# Mutating a minibinder against a pentatricopeptide repeat protein

The surface covered by the binder was a patch of helices and adjoining loops, with hydrophobic side chains set among charged ones. It belonged to a pentatricopeptide repeat-containing protein from Liliopsida, and the sequence used may be just one domain.

Target sequence: MGRRWVAVGLVGEGRRVWEGMGRRGVKKGVEHYTCMVDLLGRRGHVEEAEALIVEGMVMEEGVEPDEAMWAALLGACRVHGRVDVAERVAQRIYG

The starting binder, 72 residues long: PKVKKFKTEKDGLNFEISKFDEGDNLGAFAFVRFKGEPQPIEPQIPKDEIEGLSDDEIVKEIAEFVIEELEN

Structure prediction before any mutation:
């Protein structure tokens, strides 16, 4: 007899899961931010990924992003031709 | 209050799983990287199917279920 389990979630975005974590008080760690930045970056949502790092990780959680996290965001900006976002992010990191 | 996080490995994949009460169901958030892509997913599990299982047993069943879903 098979399980009566269901999977709820959006393939490729994960926003529903992310928002559900907030509603249920699940603490978000570096691994969750890395996952979401990767997903958002692949889809070209680089401004949203930037906001997750700045507003969520740095400001809300007080967690310093590592170089790999920033490199992932900059890489996504390059792939999607978002020089405007890339320059802003670089100023934040190196300015 | 923070929801407890569990880490487990199944078939060479590393899972981070949180579970929470959803009334007649147990809800969970599962994070895994499958074929290089992150896969956040929310299993919803009827509580009668997990009666008597420990947290560790439940988490392992969740990981197995997620792999089955990703392999479809």
């Amino acid at each position: 007899m098979g399980r009566r389990w269901v999977a709820v979630g959006l393939v490729g975005e994960g926003r529903r899961v992310w928002e559900g974590m907030g509603r249920r008080g699940v603490k978000k760690g570096v691994e969750h931010y890395t996952c979401m930045v990767d997903l958002l970056g692949r889809r070209g949502h680089v401004e949203e990924a930037e906001a997750l790092i700045v507003e969520g990780m740095v400001m809300e959680e007080g967690v310093e992003p590592d170089e790999a996290m920033w490199a992932a965001l900059l890489g996504a900006c390059r792939v999607h031709g978002r020089v405007d976002v890339a320059e802003r992010v670089a100023q934040r990191i190196y300015g | 209050p923070k929801v407890k996080k569990f880490k487990t490995e199944k078939d060479g994949l590393n899972f981070e799983i949180s579970k929470f009460d959803e009334g007649d169901n147990l809800g969970a958030f599962a994070f895994v990287r499958f074929k290089g892509e992150p896969q956040p997913i929310e299993p919803q599990i009827p509580k009668d199917e997990i009666e008597g299982l420990s947290d560790d047993e439940i988490v392992k069943e969740i990981a197995e279920f997620v792999i089955e879903e990703l392999e479809n």

Every structure and binding outcome here was computed, and none was measured.

In the starting model, the binder laid its strands across the target's helices, with F29 and F31 against target V17 and M21. Its fifth strand, neighbouring loops and helix held the target's N-terminal stretch, R3 to V8.

## 1. E42Q

Binder E42, in a loop, packed against target V8 and paired with its backbone. With E42Q, the binder was expected to bind less tightly, so the starting design remained the running best. The variant could not be placed reliably, leaving no contacts to explain the loss.

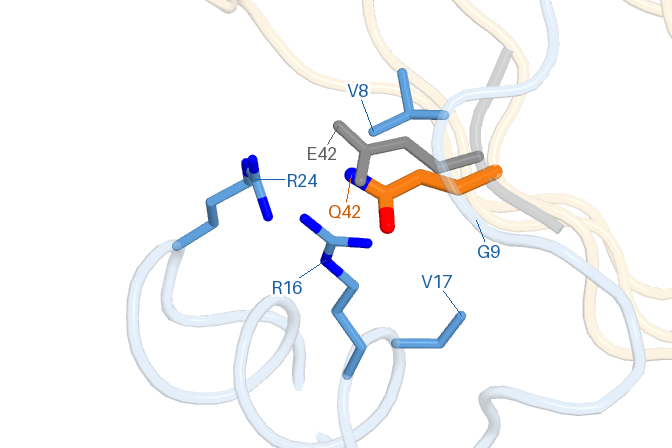
E42Q, with the old side chain in gray, the new one in orange, and target V8, G9, R16, V17 and R24 in blue. Only one of the repeated predictions is pictured each time, with dashes for its possible hydrogen bonds; the discussion ignores those that don't recur across predictions.

## 2. R33Y

On the binder's third strand, R33 formed a salt bridge with target D38 but sat close to target R42. Engineered into the running best, R33Y tightened predicted binding and was kept. The tyrosine hydrogen-bonded to D38, probably preserving a useful contact while removing the repulsion between arginines. Binder K5 also traded its salt bridge with target E31 for a hydrogen bond to the backbone of target K27.

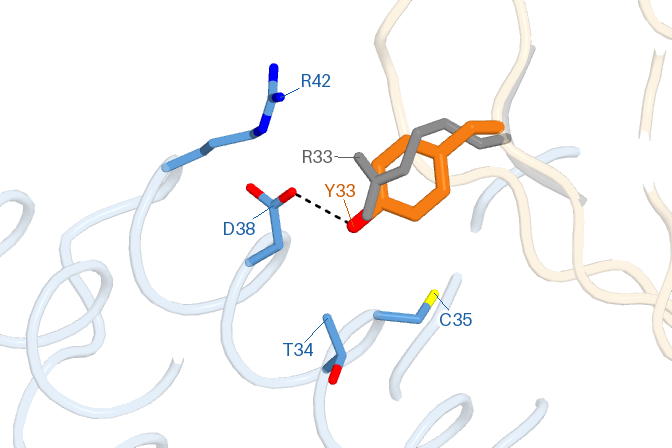
R33Y beside target T34, C35, D38 and R42.

## 3. K5E+E16L

Binder K5 now held that backbone, while E16, on the second strand, hydrogen-bonded to target H32 near the like charge of target E31. As for K5E+E16L, the binder ended up binding better in the model, and both mutations were carried forward. L16 packed against E31 and H32, and E5 took over the hydrogen bond to H32. Replacing an acid beside E31 plausibly helped, though neither mutation was tested alone.

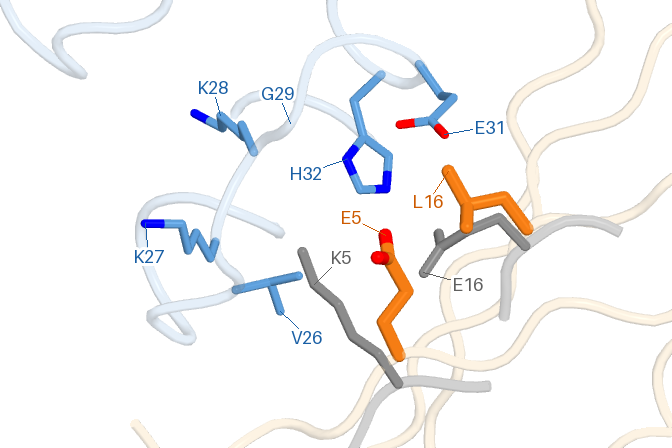
K5E+E16L with target V26, K27, E31 and H32.

## 4. E49D

The binder's loop residue E49 lay against target R3 and R4, with a salt bridge to R4 and hydrogen bonds to its backbone and to target W5. Predicted binding after E49D was about the same, and the mutation was not kept. The shorter aspartate retained the salt bridge and the bond to W5, which may have been enough.

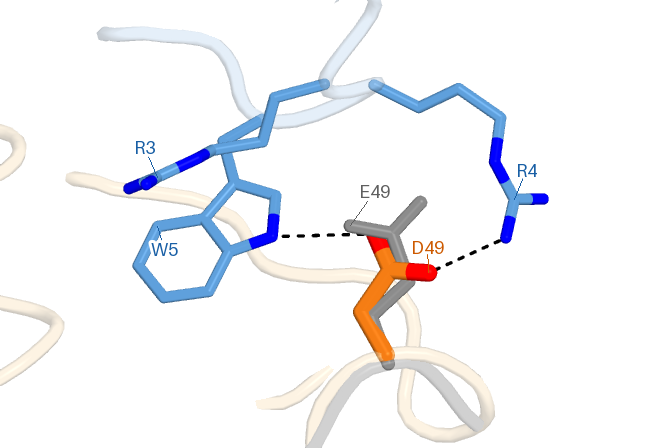
E49D beside target R3, R4 and W5.

## 5. I50V

Next along the binder's loop, I50 only grazed target W5. Were the binder to take on I50V, the prediction ran, binding would improve, and this became the running best. Valine merely brushed target R3 and W5, while binder L16 and F65 lost their packing against target E31 and R3, respectively. These contacts did not explain the gain.

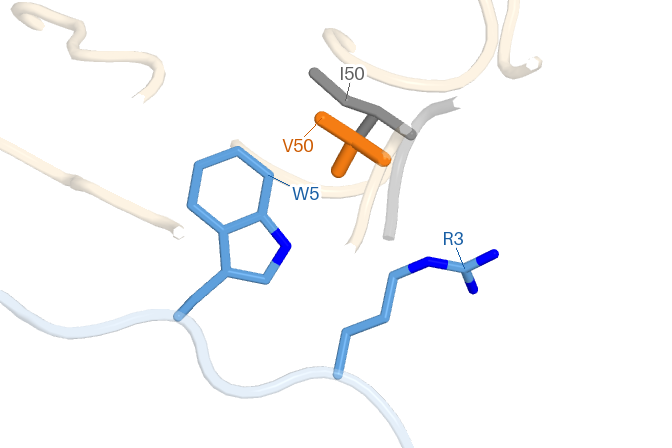
I50V near target R3 and W5.

## 6. E5S+E37Q

Binder E5 by now made only glancing contact with target H32, as did E37, on the fourth strand, with target R42. E5S+E37Q seemed to leave computed affinity intact, and the running best stood. S5 hydrogen-bonded to H32, Q37 stayed marginal, and binder V3 paired with the backbone of target G25 and K27. The added hydrogen bonds perhaps did little more than replace bonds to water.

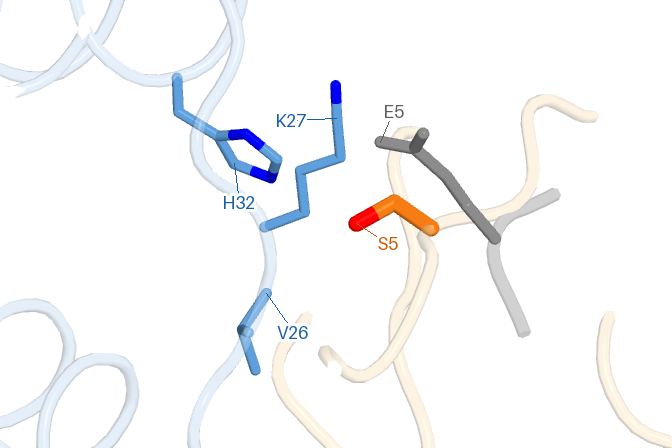
E5S with target V26, K27 and H32.

## 7. K2E

K2, near the binder's N-terminus, had no lasting contact with the target. With K2E, the binder was expected to bind about as tightly, so lysine stayed. The glutamate found no steady partner either, which probably explained why reversing the charge mattered so little.

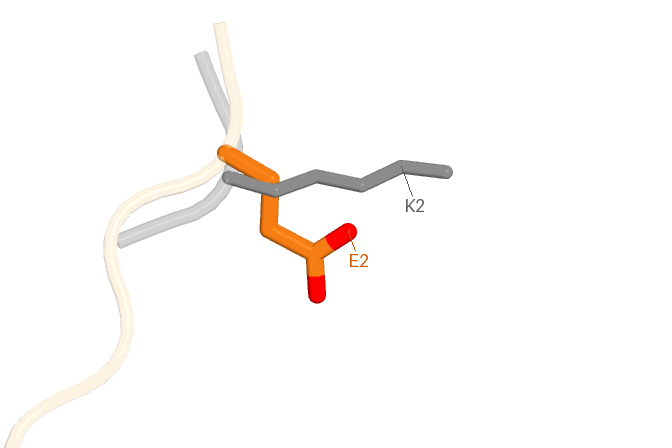
K2E, with no target residue near enough to draw.

## 8. L26I+Q39H+E68R

Binder L26 skimmed target W5, binder Q39 skimmed target V11 and G12, and E68, in the binder's helix, had no persistent target partner. Engineered into the running best, L26I+Q39H+E68R tightened modelled binding, and all three were adopted. H39 packed against target L10, while I26 and R68 made no stable contact. The binder also shifted, its P40 leaving target G12 and its I41 leaving target A7. The histidine's packing may have contributed, but could not be separated from the other changes.

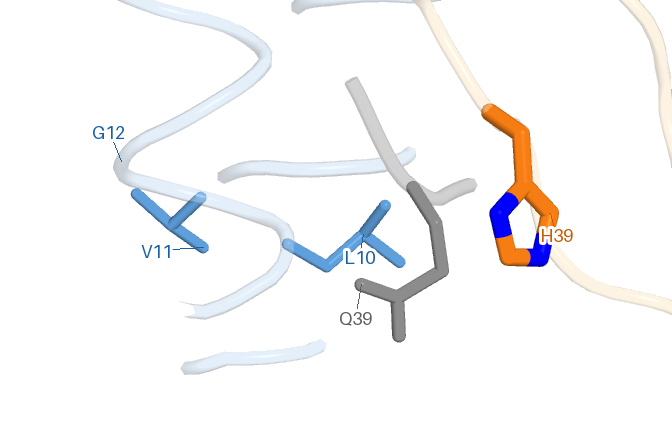
Q39H beside target L10, V11 and G12.

## 9. E22Q+F29M

Binder E22 formed a salt bridge with target R24, and the ring of F29, on the third strand, nestled among target V17, G20, M21, R24 and V26. As for E22Q+F29M, the binder ended up binding far worse in the prediction, and the pair was dropped. Q22 hardly reached R24, M29 lacked the contact with V26, and the binder moved, taking its H39 off target L10. Losing the charge pair, the broad ring or both could have been responsible.

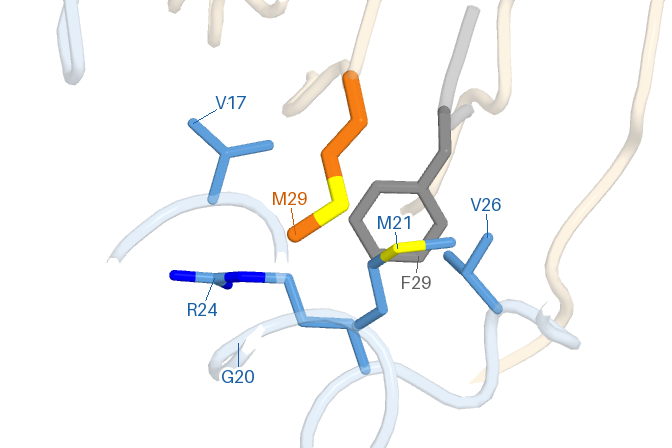
F29M among target V17, G20, M21, R24 and V26.

## 10. P38H

P38, on the binder's fourth strand, rested against target C35, D38, L39 and R42. Computed binding after P38H was weaker, so proline stayed. Histidine hydrogen-bonded to D38 but gave up L39 and R42, and binder Y33 lost its own hold on D38. The larger polar ring probably fitted less snugly and competed with the tyrosine.

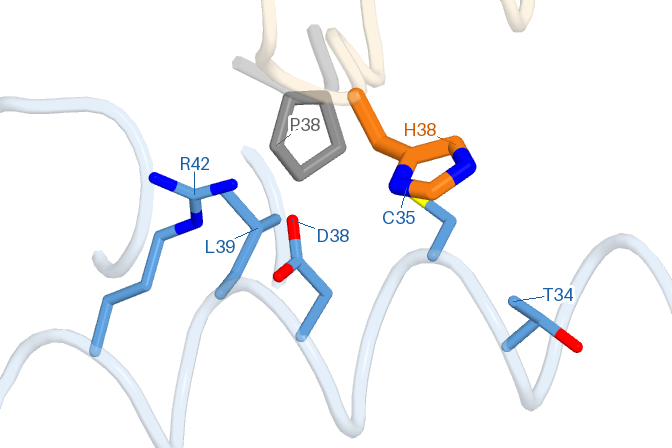
P38H against target T34, C35, D38, L39 and R42.

## 11. S18W+N72Q

S18, on the binder's second strand, lightly touched target V26, and its terminal N72 just reached target R3. Were the binder to take on S18W+N72Q, the predicted result would be a large loss of binding, and neither was kept. No dependable pose emerged. Crowding by tryptophan in a serine-sized space seemed the likelier cause, although the mutations were not tested separately.

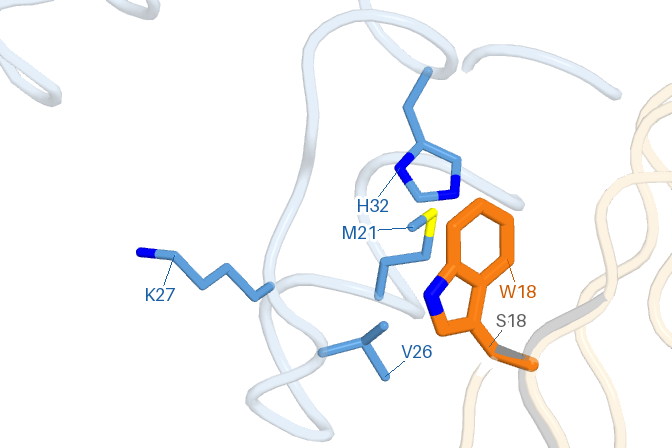
S18W laid onto the earlier design's pose, with target M21, V26, K27 and H32.

## 12. E42Q

E42Q came up again, now with binder E42 only grazing target E13 and V17. It seemed to diminish predicted affinity sharply and was discarded. The binder shifted toward the target's N-terminal stretch, its Q42 and Q44 pairing with the backbone of target V8 and V6. Meanwhile binder E5, E37 and H39 lost target H32, R43 and L10, respectively, apparently a poor exchange.

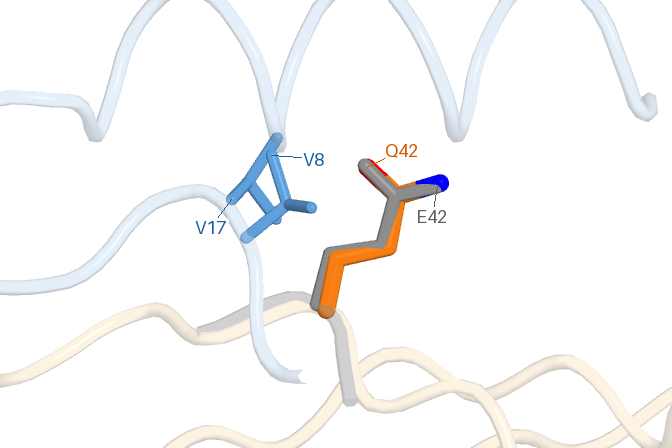
E42Q with target V8 and V17, the old binder laid onto the new pose.

## 13. G36S

The binder's loop residue G36 hydrogen-bonded through its backbone to target R42. With G36S, binding was expected to be about as tight, and glycine was retained. Serine made the same bond, as would be natural for a contact that needs no side chain.

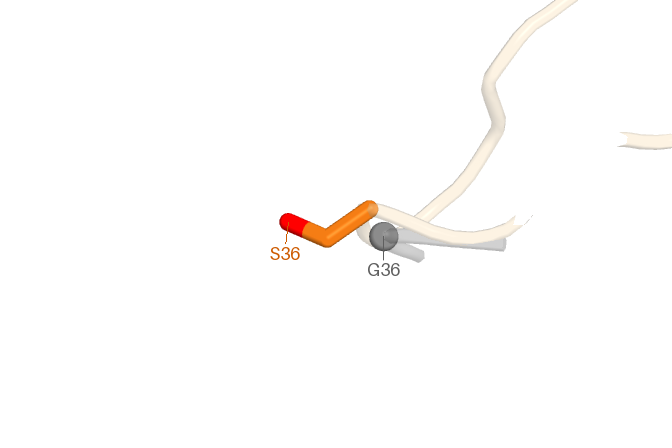
G36S, with no target residue close enough to be shown.

## 14. F20L+P38S

F20, on the binder's second strand, lay against target R24, and binder P38 still sat on target C35, D38, L39 and R42. Engineered into the running best, F20L+P38S greatly loosened predicted binding and was rejected. The model gave no trustworthy placement. Both mutations removed nonpolar surface that had been packed against the target, so either might have done the damage.

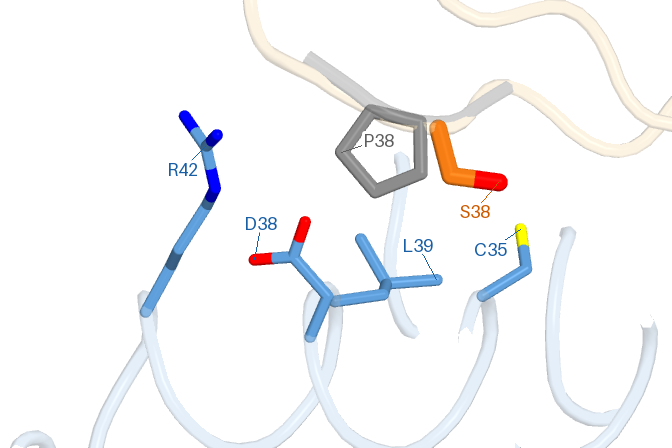
P38S laid onto the earlier design's pose, with target C35, D38, L39 and R42.

## 15. F29Q+G36Q

Binder F29 occupied the patch around target V17, M21 and V26, while the backbone of binder G36 held target R42. As for F29Q+G36Q, the modelled binder ended up binding far worse, leaving the running best unchanged. Q36 kept the backbone bond. In a shifted pose, Q29 hydrogen-bonded to the V17 backbone but packed only against V17 and M21. Together with design 9, this suggested that the patch favored an aromatic ring, though position 29 was never mutated alone.

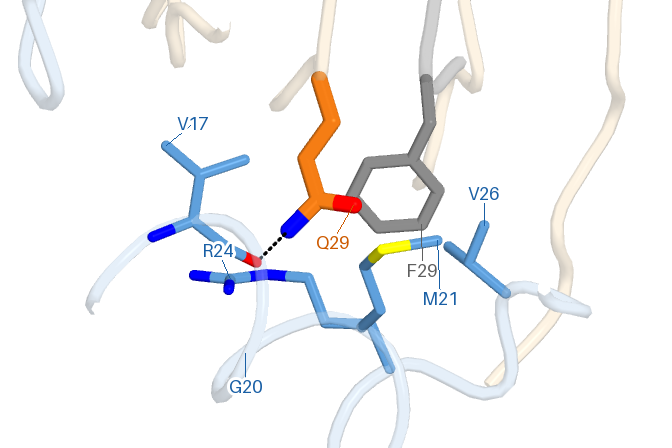
F29Q among target V17, G20, M21, R24 and V26.

## 16. I41Y

I41, on the binder's fourth strand, made only light contact with target E13 and V17. I41Y seemed to diminish computed affinity severely and was not carried forward. The tyrosine packed against target W5, and binder P38 lost contact with target R42. The bulkier ring may have disturbed how this strand sat, despite new contacts elsewhere.

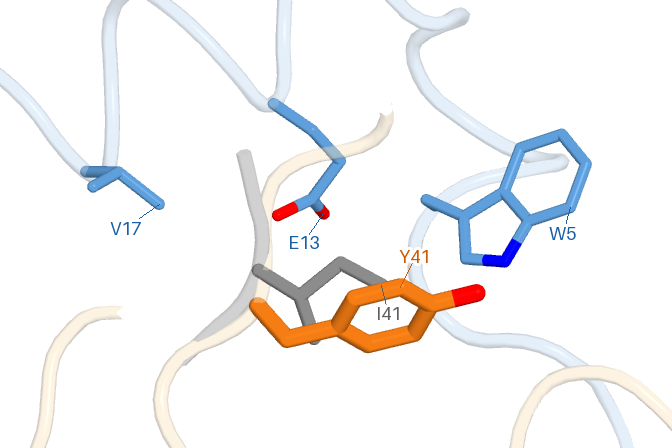
I41Y with target W5, E13 and V17.

## 17. E37M+P40A

On the same strand, binder E37 formed a salt bridge with target R43, and binder P40 packed against target G14, V17 and L39. Were the binder to take on E37M+P40A, the expected result would be improved binding, and both were kept. M37 lay against target R42, A40 retained only V17, and binder P1 and S18 settled on target V26. Methionine may have suited the aliphatic stem of the arginine, or alanine may have let the strand resettle; the pair left this open.

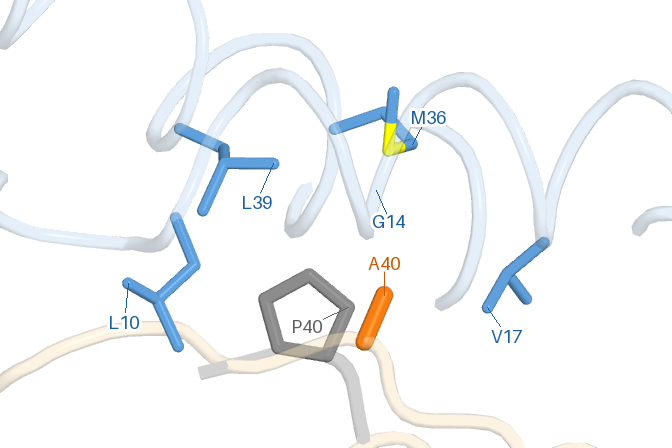
P40A with target L10, G14, V17, M36 and L39.

## The overall best and what the target wanted

Design 17 was the overall best, combining K5E+E16L+L26I+R33Y+E37M+Q39H+P40A+I50V+E68R. It was predicted to bind far better than the start, with a confidently modelled interface.

Final sequence: PKVKEFKTEKDGLNFLISKFDEGDNIGAFAFVYFKGMPHAIEPQIPKDEVEGLSDDEIVKEIAEFVIRELEN

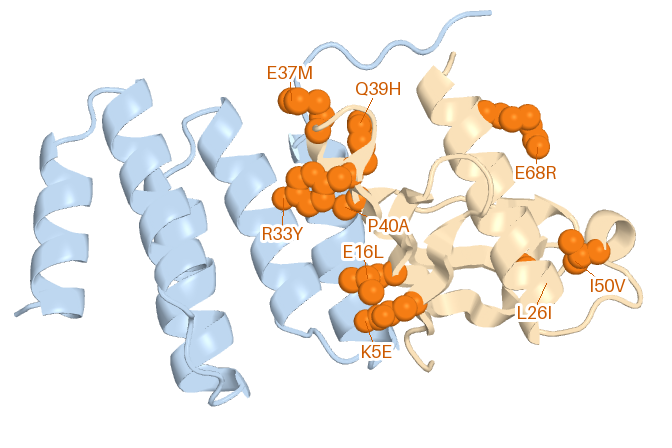
The whole final complex, with the target pale blue, the binder pale orange and the side chains that differ from the start as orange spheres.

The predictions favored an aromatic centre, with binder F29 on target V17, G20, M21, R24 and V26. Beside it, F31, which was never mutated, reached target W18, H32, C35 and M36 as well as V17 and M21. Target R24 was met by the ring of binder F20 and the acid of E22, though the evidence for positions 20, 22 and 29 came only from paired mutations.

Around target D38 and R42, the models preferred uncharged binder residues: a hydrogen-bonding tyrosine at 33, a compact proline at 38, and methionine at 37 together with alanine at 40. Glycine or serine could supply the backbone bond at 36. Near target E31 and H32, they favored leucine at binder position 16, introduced alongside E5.

The predictions argued against putting like charges at binder positions 16 and 33, replacing the interface rings, adding bulk at 38, 41 or probably 18, and making E42Q, which lost in both backgrounds. Shifted poses that restored backbone pairing with the target's N-terminal stretch also fared poorly, so a new contact was best judged against those it displaced.